Scientist: This site on a bacterial lipocalin-like domain-containing protein is mostly loops, with acidic side chains, an arginine and tryptophans among small residues. How can a two-helix minibinder satisfy the charges while covering the nonpolar patches?

The target sequence is MRYLVLLVSFWALSGCAQSSDWYEGRWQVTDAKFPGVSAMGMEEAQVWFGSEVRYSKDEVSFRDEVCAEPSFSLSRLNEGEFYTHYRAGFQSLKIAGDSVEILNVSCPSEWTVPGATLIKASDETAYVPWDGVFFKVTKIAD

The starting binder is QHHRKRRIRRQIRRLRQYIRRQIFQMRQQQQREQRAGGGFDADDLAFLQAALRRLFPLLRILRRAQ

Co-folded model of the target and the binder:
């Protein structure tokens, strides 16, 4: 009886395997959606197709722009809150359910390209919002 | 730095255009709802504040490069 408490403590420490957050890895721009007002159309948005955005603990990058030492913030928004910030509805973006998970990235340096916000659509797809365009990004297998 | 400045000027132009189009849409919605005073509600103001938080750093970059 008196040694079971110690075994439970060691058991908890052994279970500390780190898993990746859903946003970590490489993503590729594969499409663009225009659910509302935007500053560009499909022809201009297609210039971005094929671009990679990458999220890791030490770095976020989009094409040749790099954010060293990023800060990550995760939030979950219902559709009303999402519309307040992004002026788009879930159905137009094919987001299932009553809420959506969103990554926001804060960089010590100025970050002037897409990728500071990642909106989870599925395990393998997300959106990067940019001036009313929602770039669809697909996770790249290693 | 010429390429970075041109990119940033283009981004500012697009972002200002996007904000103007959103404000126009918000005003049309106000008319349909016949809100007294014609002011923006808290959700509209939150969106505009977020847009300005993105715009001001771009303007600062251009001022420093002058």
């Amino acid at each position: 009886m008196r040694y079971l408490v110690l075994l439970v403590s060691f058991w908890a420490l052994s279970g500390c395997a780190q898993s990746s957050d859903w946003y970590e890895g490489r993503w590729q721009v594969t499409d663009a959606k225009f659910p509302g007002v935007s500053a560009m159309g499909m022809e201009e948005a297609q210039v971005w197709f094929g671009s990679e955005v990458r999220y890791s603990k030490d770095e976020v990058s989009f094409r040749d722009e790099v954010c060293a030492e990023p800060s990550f913030s995760l939030s979950r928004l219902n559709e009303g809150e999402f519309y307040t910030h992004y002026r788009a509805g879930f159905q137009s973006l094919k987001i299932a359910g009553d809420s959506v998970e969103i990554l926001n990235v804060s960089c010590p340096s100025e970050w002037t390209v897409p990728g500071a916000t990642l909106i989870k659509a599925s395990d393998e797809t997300a959106y990067v919002p940019w001036d009313g365009v929602f770039f669809k990004v697909t996770k790249i297998a290693d | 730095q010429h390429h970075r400045k041109r990119r940033i000027r283009r981004q500012i132009r697009r972002l200002r255009q996007y904000i103007r189009r959103q404000i126009f849409q918000m005003r049309q919605q106000q008319q349909r709802e016949q809100r007294a005073g014609g002011g923006f509600d808290a959700d509209d103001l939150a969106f505009l504040q977020a847009a300005l938080r993105r715009l001001f750093p771009l303007l600062r970059i251009l001022r420093r490069a002058q």

Colleague: That takes matching side chains by both charge and shape. All the structures and binding outcomes here are computed, and none is measured. Each trial makes substitutions in the reference, the best binder so far.

Scientist: The first is I8V/Q17R, in helix 1. Ile8 has no steady contact, and Gln17 grazes target Ala39. What happens?

Colleague: Predicted affinity increases, and this becomes the reference. Val8 brushes target Thr112, while Arg17 hydrogen-bonds to the backbone of target Ala39. Binder Tyr18 also reaches that alanine, and binder Arg60 pairs with target Glu110. Arginine's reach may help, but neither substitution is isolated.

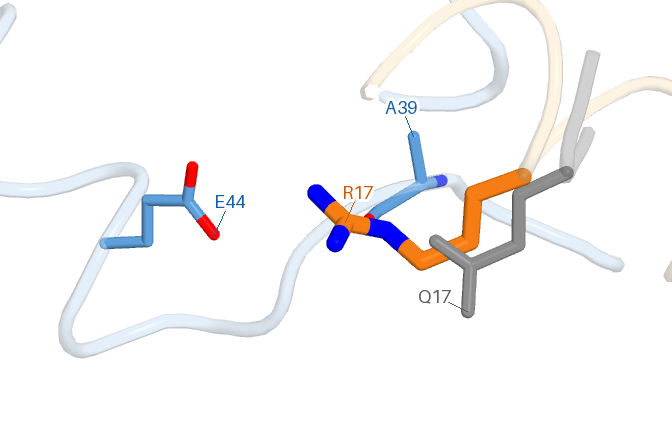
Q17R near target Ala39 and Glu44, with the old side chain gray, the new one orange and target residues blue. These views use one predicted model apiece and draw its polar contacts as dashes; the description keeps to bonds found in a majority of the models.

Scientist: And R54G/I61E, in helix 2? Arg54 forms a salt bridge with target Asp131, and Ile61 rests against target Glu110.

Colleague: Computed binding drops sharply, leaving no reliable pose. Glycine removes the bridge and can weaken a helix, while glutamate would probably repel target Glu110.

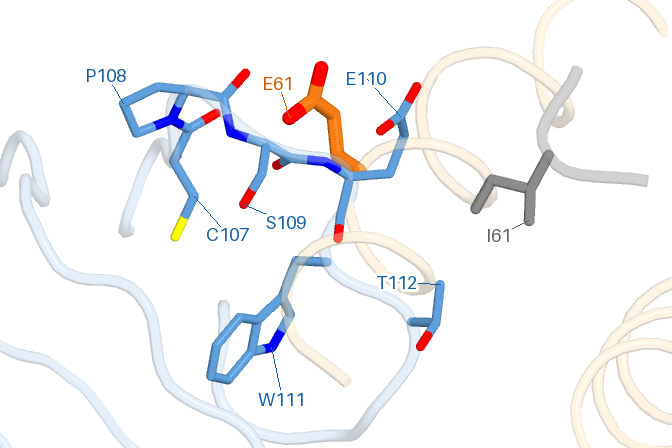
I61E overlaid on the reference pose, near target Glu110, Trp111 and Thr112.

Scientist: What about Q11Y/Y18W/Q25Y/M26K? Gln11 contacts target Trp130, and Tyr18 lies across target Val37, Ser38, Ala39, Asp131 and Gly132. Gln25 meets target Val37, and Met26 skims target Arg87.

Colleague: The calculation strongly disfavors it and cannot place the binder confidently. Larger rings may crowd the interface, and lysine would put positive charge near target Arg87.

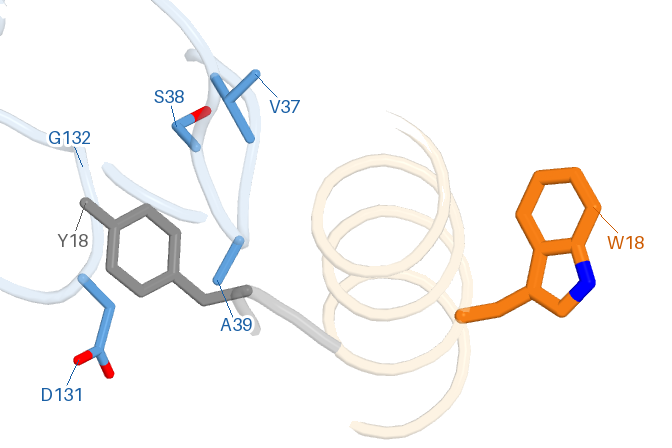
Y18W overlaid on the reference pose, near target Val37, Ser38, Ala39, Asp131 and Gly132.

Scientist: Next is R14K/D44T. Binder Arg14 touches target Ala39 and pairs with target Glu44, while binder Asp44 pairs with target Arg87.

Colleague: Predicted affinity is much lower, with no trustworthy pose. Threonine cannot form a salt bridge, and lysine keeps the charge but has less reach than arginine. Either could matter.

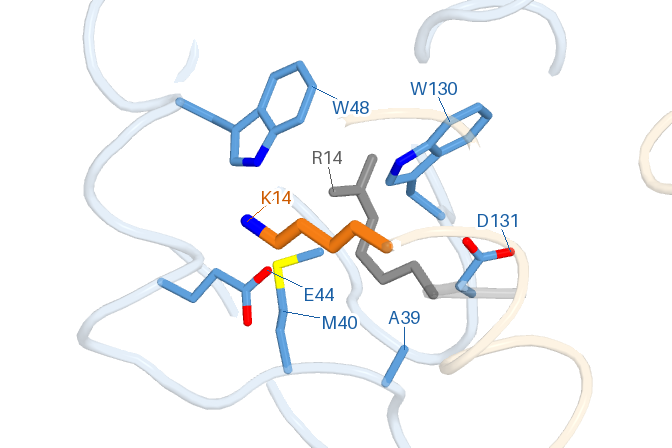
R14K overlaid on the reference pose, near target Ala39, Met40 and Glu44.

Scientist: How does R54L/P57N fare? Arg54 bridges to target Asp131, and Pro57 only grazes target Glu110.

Colleague: It comes out far behind in the prediction, its placement uncertain. Leucine would leave that aspartate without its partner, though asparagine could contribute too.

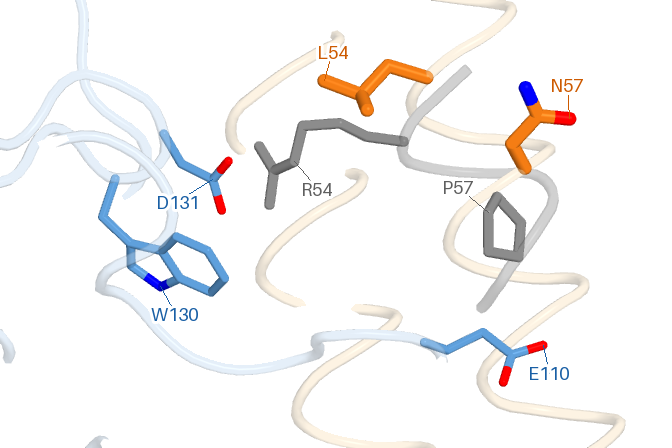
R54L/P57N overlaid on the reference pose, near target Glu110, Trp130 and Asp131.

Scientist: And R54K/P57F, replacing the same partners of target Asp131 and Glu110?

Colleague: Computed binding goes up, giving a new reference. Lys54 keeps the salt bridge and lies against target Trp130, and Phe57 sits against target Glu110. Binder Gln22 gains contact with target Val37, while binder Arg60 loses its bridge. Position 54 seems to need positive charge, and replacing proline may steady the helix while adding contact surface.

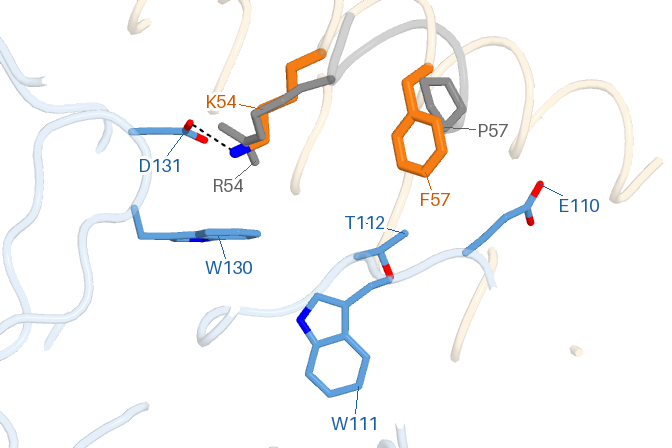
R54K/P57F near target Glu110, Trp111, Thr112, Trp130 and Asp131.

Scientist: What of Q22N/M26F? Gln22 contacts target Val37 and Arg87, and Met26 brushes that arginine.

Colleague: Predicted affinity decreases steeply, and no dependable pose emerges. Asparagine may be too short, or the rigid ring may not fit where flexible methionine does.

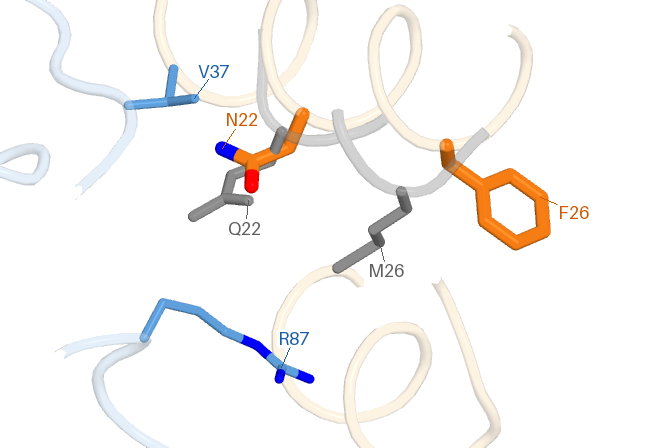
Q22N/M26F near target Val37 and Arg87.

Scientist: Consider R4N/V8N/R14H/Y18A. Arg4 pairs with target Glu110, and Val8 skims target Thr112. Arg14 contacts target Met40 and bridges to target Glu44, while Tyr18 spans the target loops around Ser38 and Asp131.

Colleague: This is heavily disfavored by the calculation, with no credible pose. Alanine removes a broad ring contact, and asparagine and mostly neutral histidine are poor partners for acids, so several causes are plausible.

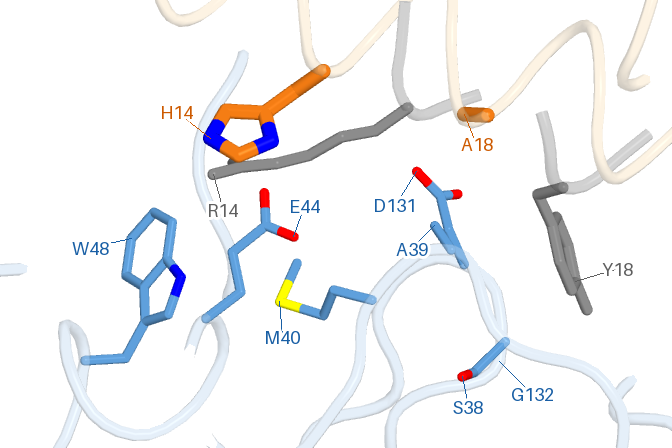
Y18A and R14H overlaid on the reference pose, near target Ser38, Ala39, Glu44 and Asp131.

Scientist: Then K5I/R7M/R17F/I61V? Lys5 has no steady contact, and Arg7 pairs with target Glu65 and touches target Val113. Arg17 bonds to target Glu44 and the Ala39 backbone, and Ile61 meets target Glu110.

Colleague: It comes out ahead in the prediction and becomes the reference. Ile5 has no steady partner, Met7 grazes target Trp48, and Phe17 brushes target Ser38 and Ala39. Val61 contacts target Glu110 and Thr112, and binder Phe57 reaches target Trp111. Helix 2 may sit more snugly, but with salt bridges lost, the contacts do not fully explain the gain.

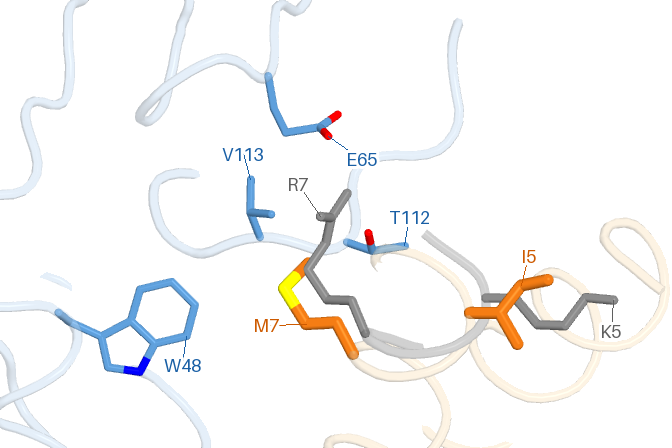
R7M and K5I near target Trp48, Glu65, Thr112 and Val113.

Scientist: What about Q1S/R4K? Gln1 has no steady partner, and Arg4 now just skims target Glu110 and Thr112.

Colleague: Predicted affinity is about the same, so the reference stays. Ser1 remains free, and Lys4 forms a salt bridge with target Glu110. A bridge at the edge, probably exposed to water, may be worth little.

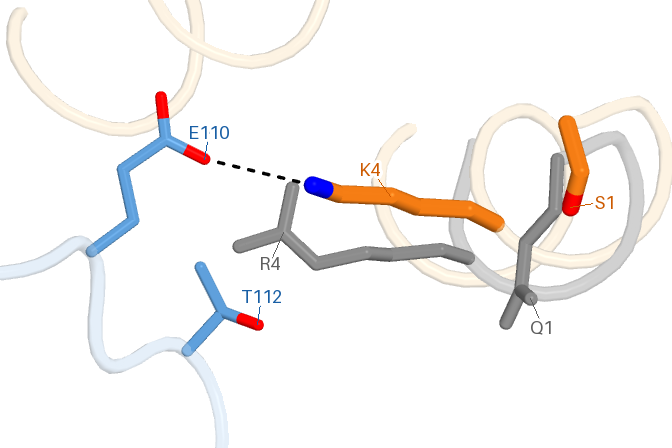
Q1S/R4K near target Glu110 and Thr112.

Scientist: And Q25M/M26N? Gln25 leans on target Val37, and Met26 lightly touches target Arg87.

Colleague: Computed binding goes down a long way. Both new residues keep those contacts, but binder Phe47 loses target His85, and binder Lys54 loses target Trp130. Every variant replacing Met26 has fared badly in the predictions, so it may help position the helices, though it never changes alone.

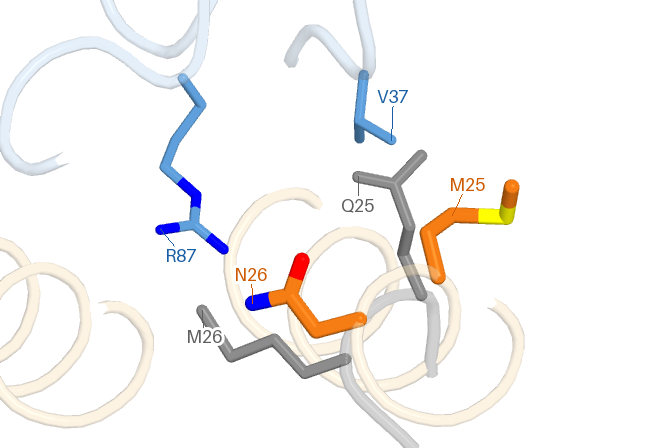
Q25M/M26N near target Val37 and Arg87.

Scientist: How about F17R/A65L? Phe17 brushes target Ser38 and Ala39, and binder Ala65 has no steady contact.

Colleague: The calculation rates it level with the reference, which stays. Arg17 regains its bonds to target Glu44 and the Ala39 backbone, and Leu65 finds no partner. Binder Arg21 bonds to the backbone of target Ser38, but binder Phe57 loses target Trp111. Gains and losses may cancel.

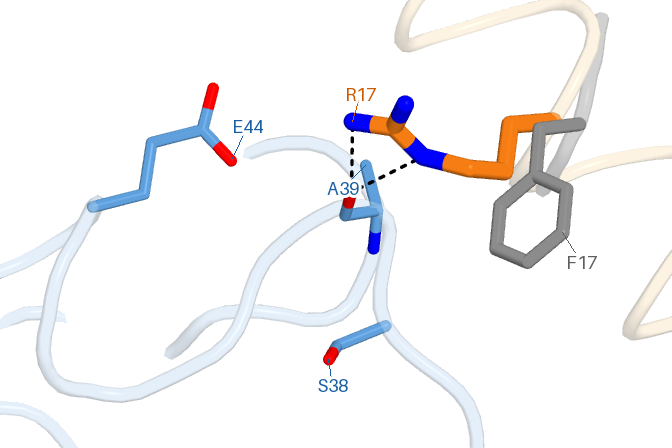
F17R near target Ser38, Ala39 and Glu44.

Scientist: And R14S/F17R? Besides replacing that lightly touching Phe17, it changes Arg14, which contacts target Met40 and pairs with target Glu44.

Colleague: Predicted affinity is lower. Ser14 only grazes target Ala39, Met40 and Asp131, and binder Arg21 and Gln22 lose target Val37. Arg17 does pair with target Glu44, but apparently cannot stand in for Arg14. Since the previous trial tolerates F17R, serine is the likelier cause.

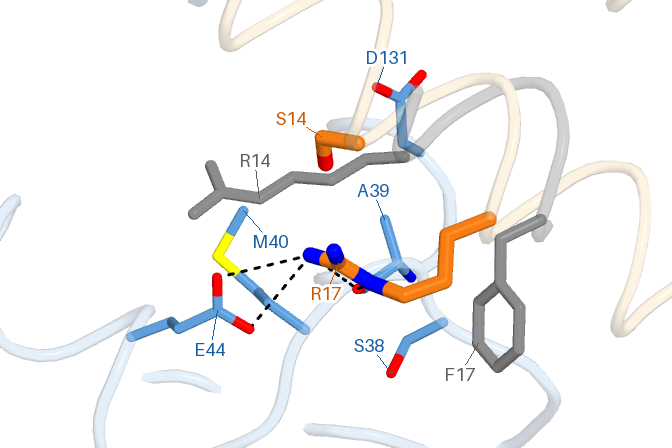
R14S/F17R near target Ala39, Met40, Glu44 and Asp131.

Scientist: What does D44N/V61I do? Binder Asp44 pairs with target Arg87, and Val61 contacts target Glu110 and Thr112.

Colleague: It falls far behind in the prediction, without a reliable pose. Earlier references accommodate Ile61, so suspicion falls on asparagine, which keeps aspartate's shape but loses its charge. That fits the D44T variant too.

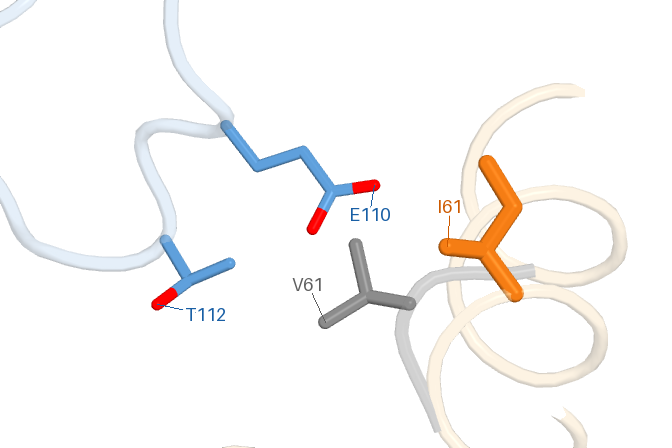
V61I overlaid on the reference pose, near target Glu110 and Thr112.

Scientist: Take R14K/K54V/L58I/V61F. Arg14 and Lys54 bridge to target Glu44 and Asp131, respectively. Leu58 and Val61 meet target Thr112, with Val61 also against target Glu110.

Colleague: Predicted affinity is far lower, and the pose is unresolved. Valine removes the charge at 54, as glycine and leucine do, although the shorter lysine or the reshaped nonpolar side chains could also be responsible.

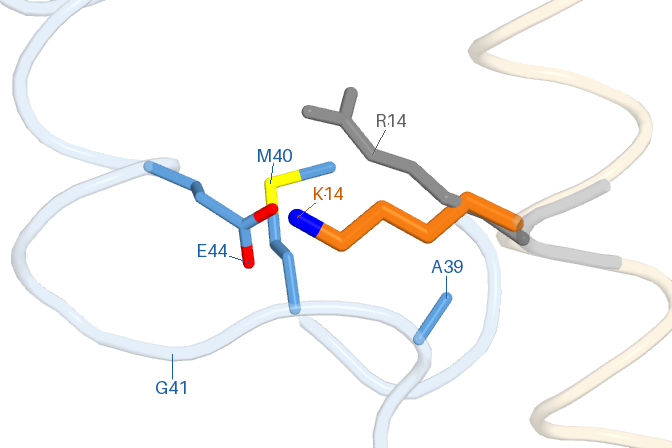
R14K overlaid on the reference pose, near target Ala39, Met40, Gly41 and Glu44.

Scientist: What about F17R/Q25H? Phe17 skims target Ser38 and Ala39, and Gln25 rests against target Val37.

Colleague: The calculation disfavors it. Arg17 bonds to target Ala39 and Glu44 again, and His25 still touches target Val37. Binder Arg21 trades that valine for nearby backbone bonds, and binder Phe57 loses target Trp111. Since F17R is tolerated elsewhere, histidine may fit less well than glutamine.

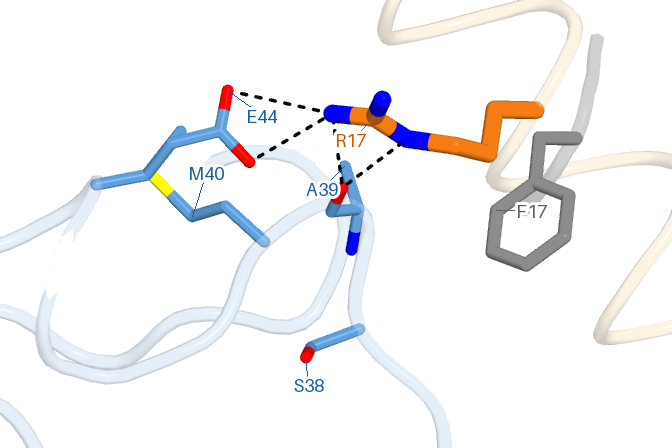
F17R near target Ser38, Ala39, Met40 and Glu44.

Scientist: And R4K/L15Q? Arg4 grazes target Glu110 and Thr112, and Leu15 hardly reaches target Asp131.

Colleague: Computed binding plunges, with no convincing pose. R4K is tolerated alongside Q1S, which points toward L15Q. Leucine's slight target contact does not explain this, but it may support the binder's own hydrophobic core.

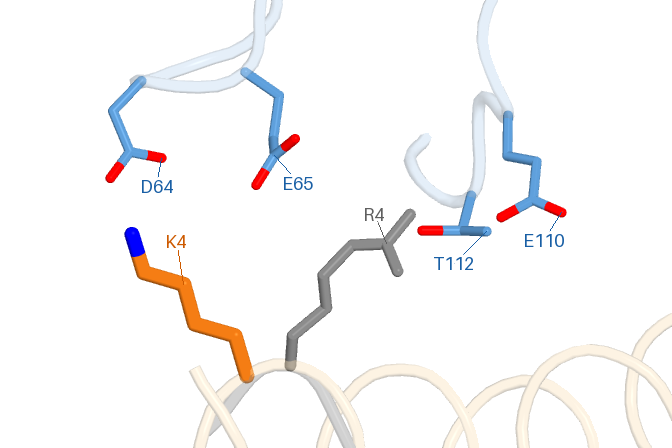
R4K overlaid on the reference pose, near target Asp64, Glu65, Glu110 and Thr112.

Scientist: How does R4Q/V8L compare? Arg4 has those same light contacts, and Val8 sits against target Thr112.

Colleague: Predicted affinity is essentially unchanged, and the reference stays. Gln4 has no steady contact, while Leu8 still meets target Thr112. Position 4 seems not to need charge, and position 8 apparently accepts several aliphatic shapes.

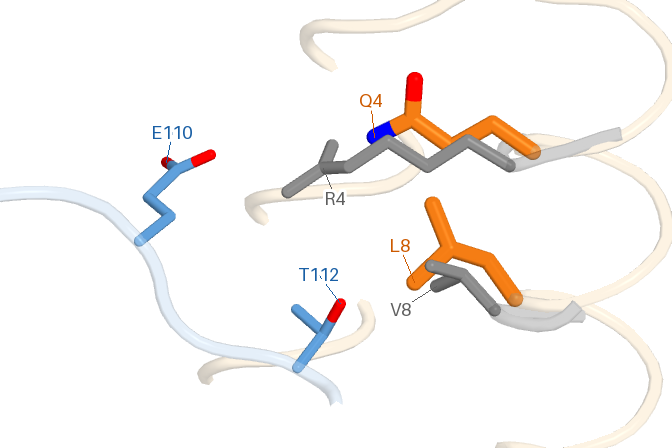
R4Q/V8L near target Glu110 and Thr112.

Scientist: What about Q11E/D43Y? Gln11 touches target Trp130 and hydrogen-bonds to the backbone of target Thr112. Asp43 contacts target Thr84, and its backbone bonds to target Arg87.

Colleague: It is strongly disfavored by the calculation, with no secure placement. Glutamate loses glutamine's hydrogen-bond donor and adds negative charge near an acidic surface, while tyrosine may be too bulky beside target Thr84.

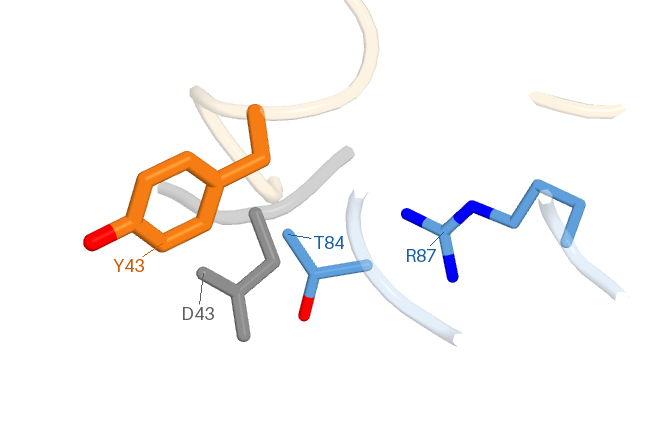
D43Y near target Thr84 and Arg87.

Scientist: Which design is best overall?

Colleague: The reference carrying K5I/R7M/I8V/Q17F/R54K/P57F/I61V relative to the start. Its predicted affinity is far higher than the starting binder's, and its modelled interface is confident.

Its sequence is QHHRIRMVRRQIRRLRFYIRRQIFQMRQQQQREQRAGGGFDADDLAFLQAALRKLFFLLRVLRRAQ

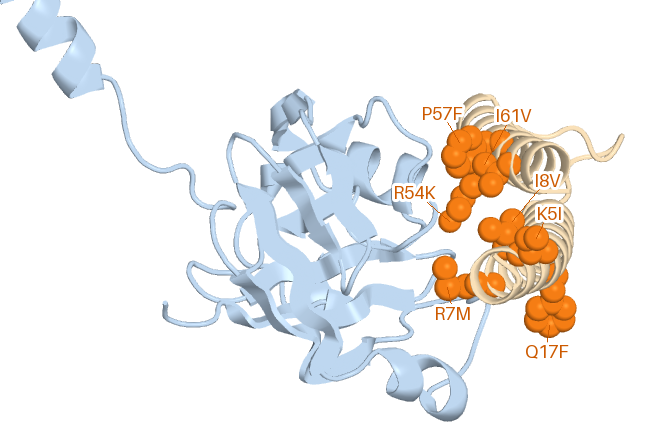
The final complex, with the target pale blue, the binder pale orange and side chains that differ from the start as orange spheres.

Scientist: So what does this target want from a binder?

Colleague: The predictions favor matched charges: arginine at 14 for target Glu44, lysine or arginine at 54 for target Asp131, and aspartate at 44 for target Arg87. Binder Arg64 also pairs with target Glu110.

On helix 1, they favor Gln11 against target Thr112 and Trp130, Tyr18 across the loops, and Arg21, Gln22 and Gln25 around target Val37. On helix 2, binder Asp43 and Phe47 meet the target from Thr84 to Arg87. Nonpolar Phe57, Leu58 and Val61, joined by an aliphatic residue at 8, cover target Glu110 to Thr112. Binder positions 1, 4, 17 and 65 look more forgiving.

The predictions argue against neutralizing 14, 44 or 54, placing acids at 11 or 61, resizing Tyr18, or replacing Leu15 or Met26. Because substitutions always come in groups, each of these preferences remains an inference.